A binder to this acylphosphatase had to cover a largely helical surface on which small alanine and glycine residues lie among larger hydrophobic groups and charged side chains. The chemical problem was to bury the nonpolar parts snugly without stranding a charge away from water. All structures and shifts in binding described here are a model's predictions, not experimental observations.

Target sequence: MPTQEWTISGRVQGVFYRASARQKAETLGLTGWVKNLPDGSVRLRATGPDGALAAMEAWCKVGPPGARVTEMQAQMLPEEQFDGFQIIR

Starting nanobody: EVQLVESGGGLVQAGGSLRLSCVASGIILEKNIMAWYRQPPGNERDWVATIFRELIFYADSVKGRFTVSRDNAKNTLYLQMNSLEPEDTATYYCWDADKDIWGQGTLVTVSS

Residues are numbered sequentially along each chain, not by an antibody scheme. At the outset, the binder's CDR2 residues Phe52, Arg53, Leu55 and Phe57 together covered target Glu57, Ala58, Lys61 and Val62. Binder Ile33 lay against target Trp59, framework Trp47 against Gly51 and Ala54, and Trp95 against Leu28, while binder Asp98 formed a salt bridge with target Lys24. Each step altered the current lead and was compared with it.

The first step, T50D+D100N, was predicted to impair binding, and the starting design stayed. Binder Thr50 in CDR2 had grazed target Ala55, whereas Asp100 in CDR3 had no steady contact. The variant could not be placed reliably on the target, perhaps because a carboxylate beside alanine would shed water without gaining a partner.

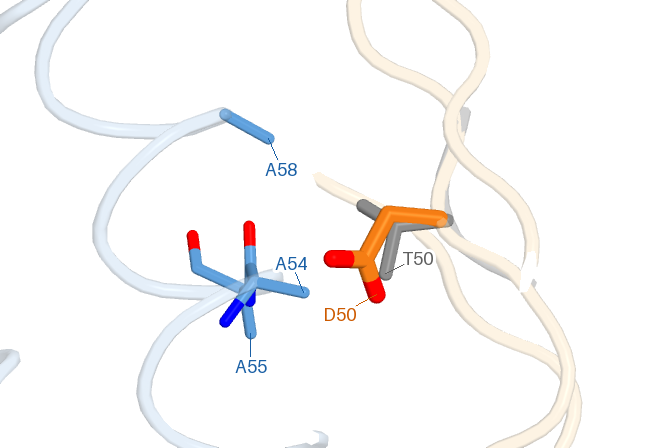
T50D laid onto the earlier pose near target Ala54, Ala55 and Ala58, with the old side chain gray, the new one orange and target residues blue. These views use one predicted model apiece and draw its polar contacts as dashes; only those that persist from model to model count as bonds in the text.

With I28T+L55Y, predicted affinity increased greatly, and this became the current lead. Binder position 28 in CDR1 stayed clear of the target. Leu55 had touched only target Lys61, but tyrosine reached Val62 as well. Its broad ring plausibly covered more nonpolar surface, although the two changes were not separated.

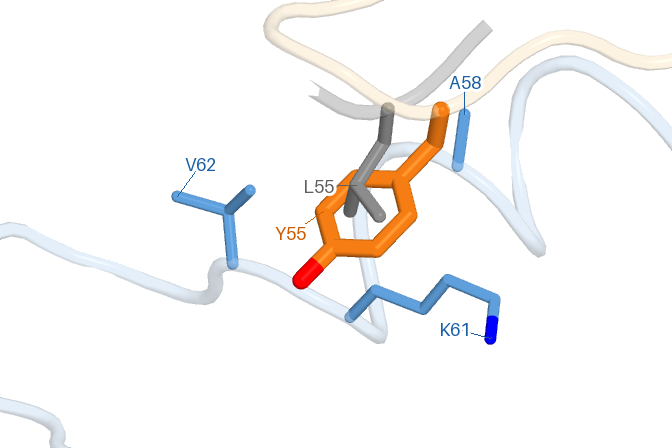
L55Y beside target Ala58, Lys61 and Val62.

K31N left predicted binding essentially unchanged and was not kept. Neither lysine nor asparagine at this CDR1 position engaged the target, so the charge apparently mattered little.

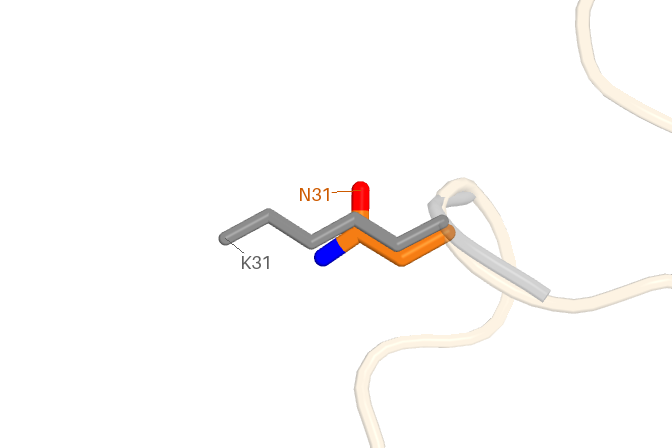
K31N, with no target residue near enough to draw.

T50Y+F52L came out far behind in the prediction. Binder Thr50 had skimmed target Gly51, Ala54 and Ala55, and Phe52 had rested on Ala58, Trp59 and Val62. No dependable pose remained. Tyrosine may have been too bulky so close to the helix, though leucine's share is unknown.

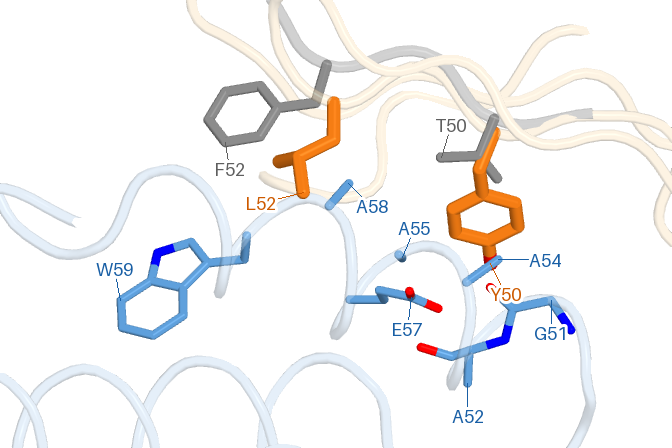
T50Y+F52L laid onto the earlier pose, facing target Gly51, Ala54, Ala55, Ala58 and Trp59.

I33F+T50Y+F52Y was predicted to impair binding severely, and left the pose uncertain. Binder Ile33 in CDR1 had lain against target Lys24 and Ala55. Enlarging it along with positions 50 and 52 probably crowded the helix.

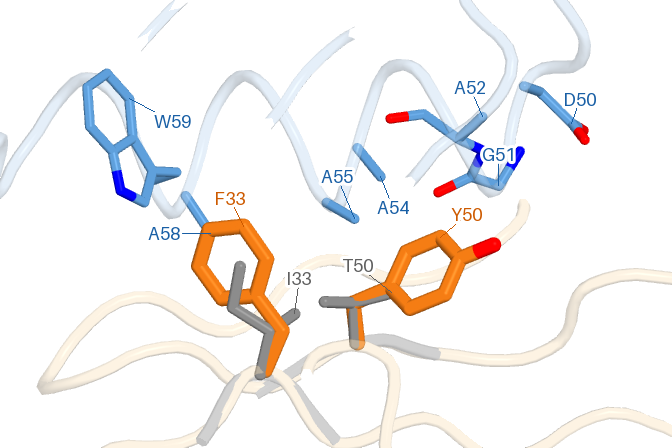
I33F and T50Y laid onto the earlier pose near target Ala54, Ala55, Ala58 and Trp59.

L29I+N32L+F57I came out ahead in the prediction and was carried forward. The two CDR1 positions made no steady contact before or after. Binder Phe57 had covered target Glu57, Ala58 and Lys61; isoleucine gave up Lys61 and reached Ala54. A compact branched group may suit the alanine patch, but the CDR1 changes could also have contributed.

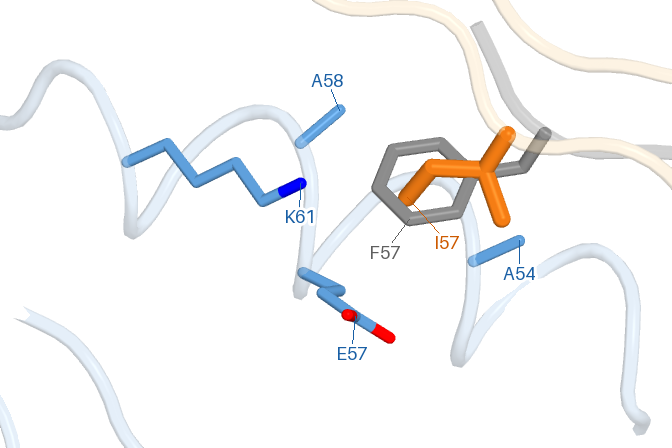
F57I against target Ala54, Glu57, Ala58 and Lys61.

Predicted affinity fell steeply with D98H, and no trustworthy pose emerged. Binder Asp98 in CDR3 had paired with target Lys24, and a mostly neutral histidine cannot supply that negative charge. Because this change stood alone, it argued directly for the salt bridge's importance.

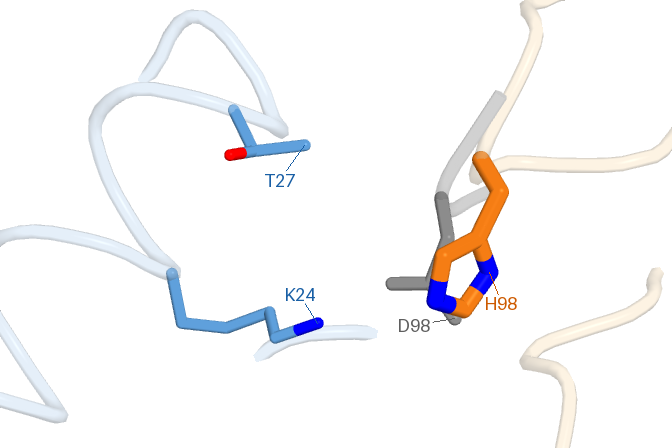
D98H near target Lys24 and Thr27.

F52Q+Y55Q also brought a large decrease in predicted affinity, with no settled pose. The two binder rings had covered target Ala58, Trp59, Lys61 and Val62. Flexible polar amides were presumably poor substitutes on this largely nonpolar patch.

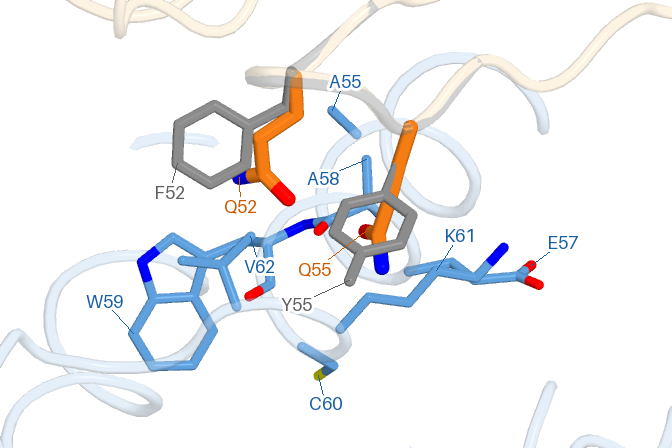
F52Q+Y55Q laid onto the earlier pose near target Ala58, Trp59, Lys61 and Val62.

T50D, now alone, was predicted to impair binding greatly. Binder Thr50 had by then settled against target Ala54, and the aspartate variant had no reliable pose. This supported the inference from the first step that a charge is costly against these small nonpolar residues.

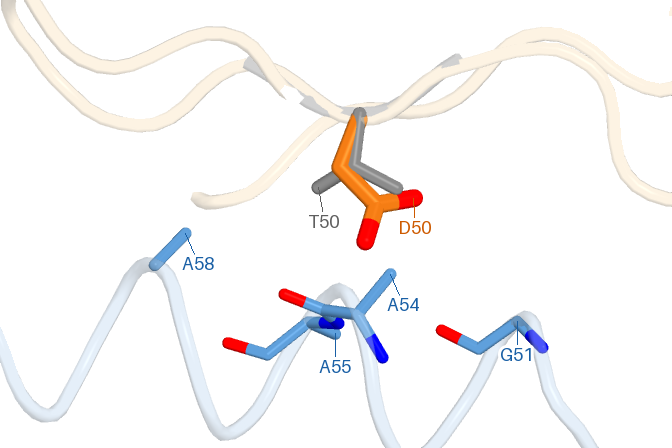
T50D laid onto the earlier pose beside target Gly51, Ala54, Ala55 and Ala58.

Y55W+I57A+W95F fell far behind in the prediction and could not be placed with confidence. It enlarged the binder ring on target Lys61 and Val62, trimmed the side chain covering Ala54, Glu57 and Ala58, and shrank a CDR3 ring that brushed Leu28. Lost packing at binder position 57 is one possible cause among these.

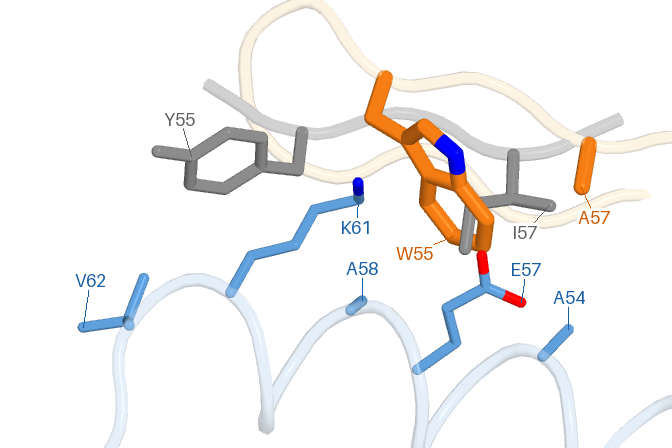
Y55W and I57A near target Ala54, Glu57, Ala58, Lys61 and Val62.

For I33M+F52Y, predicted affinity decreased sharply and the pose became doubtful. Binder Ile33 had touched target Lys24, Ala55 and Trp59, which Phe52 also met. Methionine is floppier than isoleucine, and tyrosine brought a hydroxyl to a hydrophobic patch; either could have been unfavorable.

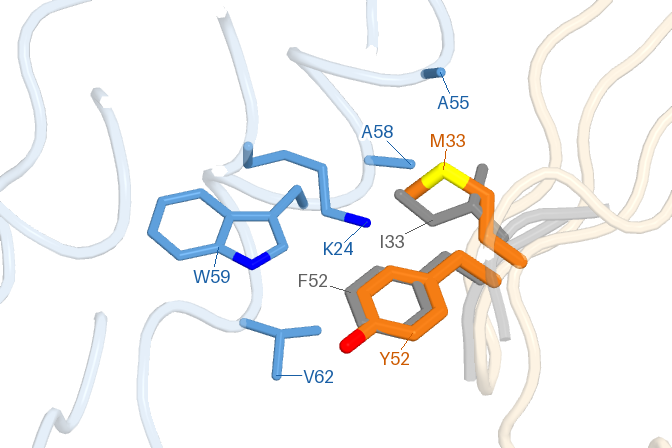
I33M+F52Y near target Lys24, Ala55, Ala58, Trp59 and Val62.

I33V+F52Y likewise came out far behind in the prediction, without a credible pose. Valine kept isoleucine's branching but shortened the binder's reach toward target Trp59. Tyr52 was the common element of three such losses, which cast suspicion on it, but it always came with a replacement of Ile33.

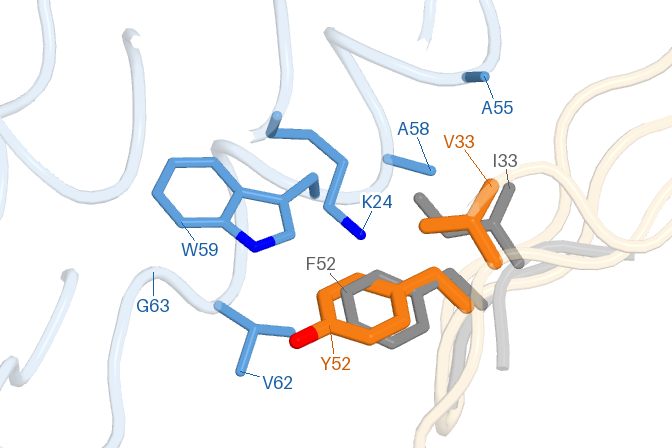
I33V+F52Y near target Lys24, Ala55, Ala58, Trp59 and Val62.

F52M+Y55K+I57R was predicted to impair binding heavily, leaving no clear pose. Three binder side chains that had covered the helix from target Ala54 to Val62 became long and flexible. Two were now positive, and repulsion from target Lys61, together with lost packing, may have outweighed any attraction to Glu57.

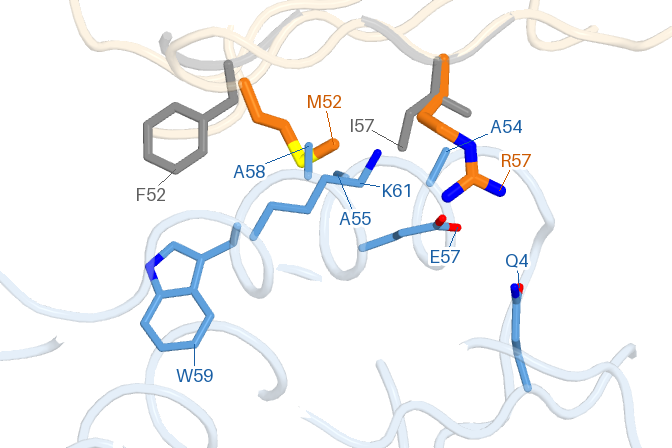
F52M and I57R laid onto the earlier pose near target Ala54, Glu57, Ala58, Trp59 and Lys61.

Y55L+D98E caused a large drop in predicted affinity. It removed the binder ring from target Lys61 and Val62 and lengthened the acid paired with Lys24. No firm pose was found, although Leu55 had allowed one at the start, so the bridge may depend on length as well as charge.

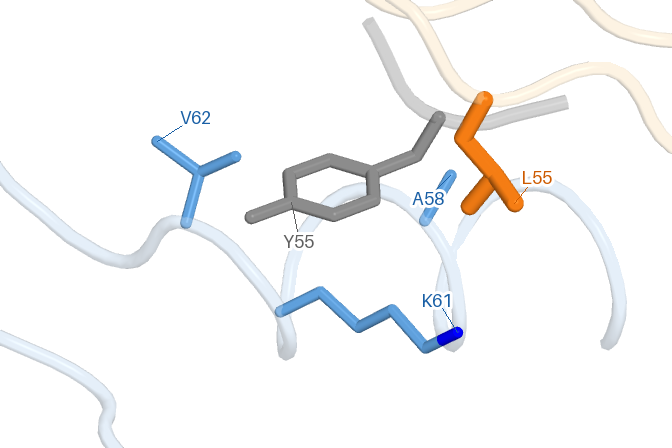
Y55L near target Ala58, Lys61 and Val62.

F52V+D100N was predicted to improve binding and became the current lead. Binder Val52 kept target Ala58 and Val62 but released Trp59, while position 100 remained out of contact. Binder Tyr55 left Val62 to lie against target Glu57 and hydrogen-bond to it. Binder Ile33 traded Lys24 for Ala58, and Ile57 lost Ala58. The smaller valine may have let the loop reseat, though Asn100 could have played a part.

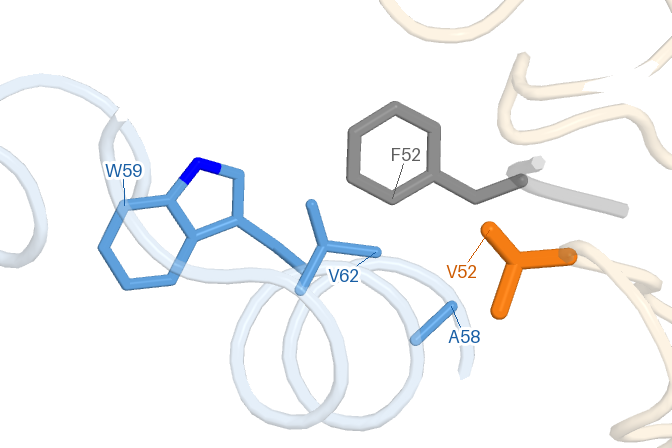
F52V beside target Ala58, Trp59 and Val62.

With E30S, predicted affinity decreased greatly and the pose was no longer secure. Binder Glu30 in CDR1 had no steady target contact, so the contacts do not explain the loss.

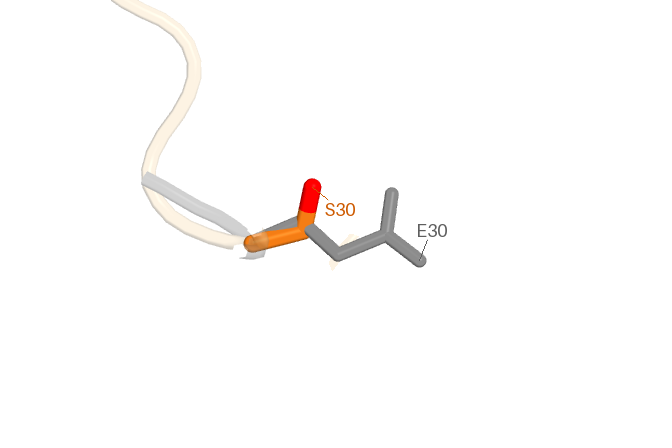
E30S laid onto the earlier pose, with no target residue near enough to draw.

T50K+V52I ended far behind in the prediction, with no reliable placement. Lysine put a long, charged chain where binder Thr50 had met target Ala54, while isoleucine added a carbon against Ala58 and Val62. The lysine seems the likelier culprit, given the other results at position 50.

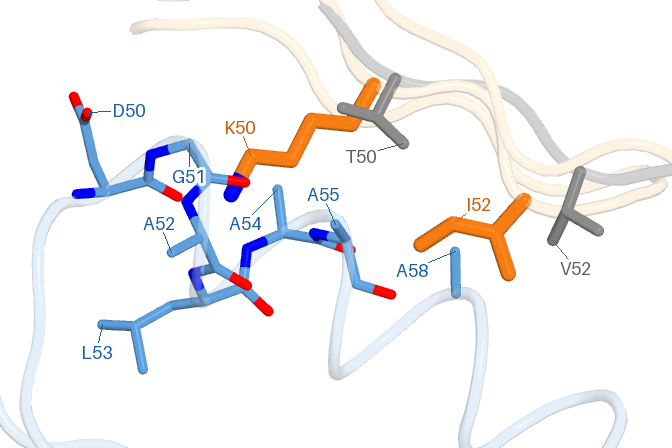
T50K+V52I laid onto the earlier pose near target Asp50, Gly51, Ala54, Ala55 and Ala58.

I56T increased predicted affinity and was retained. Neither residue at this CDR2 position steadily touched the target, so contacts offer no explanation. An indirect effect on the loop, between binder Tyr55 and Ile57, is conceivable.

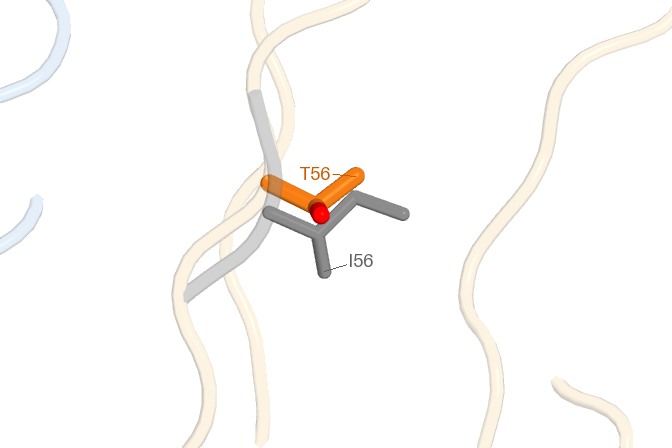
I56T, with no target residue near enough to draw.

T28I+V52F+Y55L, which restored three starting residues, was predicted to impair binding greatly and was set aside. Binder position 28 still made no contact, and Phe52 regained target Trp59. However, Leu55 held only Lys61, giving up tyrosine's hydrogen bond and packing with target Glu57 and its contact with Met72. Binder Ile33 also lost Ala58, and Thr50 lost Ala54. Recovering Trp59 apparently did not offset these losses.

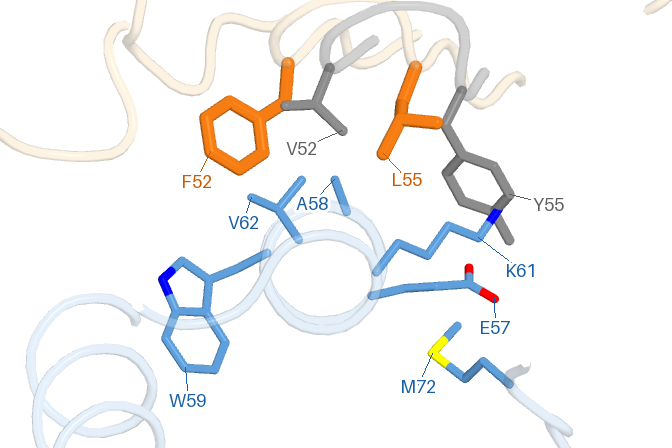
V52F and Y55L among target Glu57, Ala58, Trp59, Lys61, Val62 and Met72.

The best design overall carried I28T+L29I+N32L+F52V+L55Y+I56T+F57I+D100N. It came out far ahead of the start in the prediction, with a confidently modelled interface.

Final nanobody: EVQLVESGGGLVQAGGSLRLSCVASGITIEKLIMAWYRQPPGNERDWVATIVREYTIYADSVKGRFTVSRDNAKNTLYLQMNSLEPEDTATYYCWDADKNIWGQGTLVTVSS

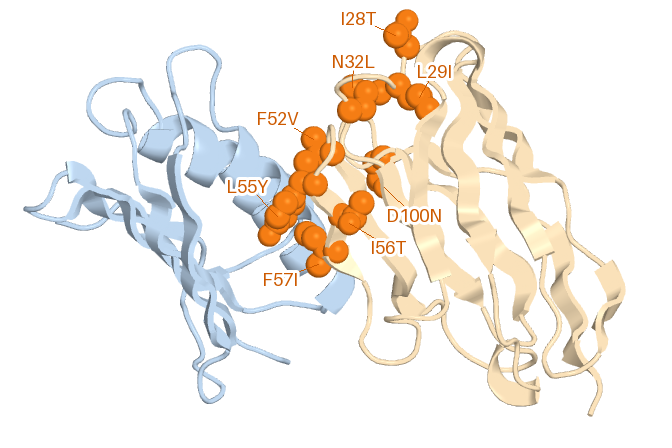
The final complex, with the target pale blue, the binder pale orange and side chains that differ from the start as orange spheres.

For this target, the predictions favored compact side chains against the alanine-rich helix: binder Ile33 on target Ala55, Ala58 and Trp59, Thr50 on Ala54, Val52 on Ala58 and Val62, and Ile57 on Ala54, Glu57 and Ala58. They favored tyrosine at binder position 55, offering a ring to target Lys61 and Met72 and a hydrogen bond to Glu57, and aspartate at 98 to pair with Lys24. Binder Trp47, Arg53 and Trp95 completed the interface, though none was tested alone.

The predictions disfavored aspartate at binder position 50, histidine at 98 and, despite its distance from the target, serine in place of Glu30. On the weaker evidence of combined changes, they also argued against tyrosine or lysine at 50, tyrosine at 52, and long polar or positive side chains at 52, 55 and 57.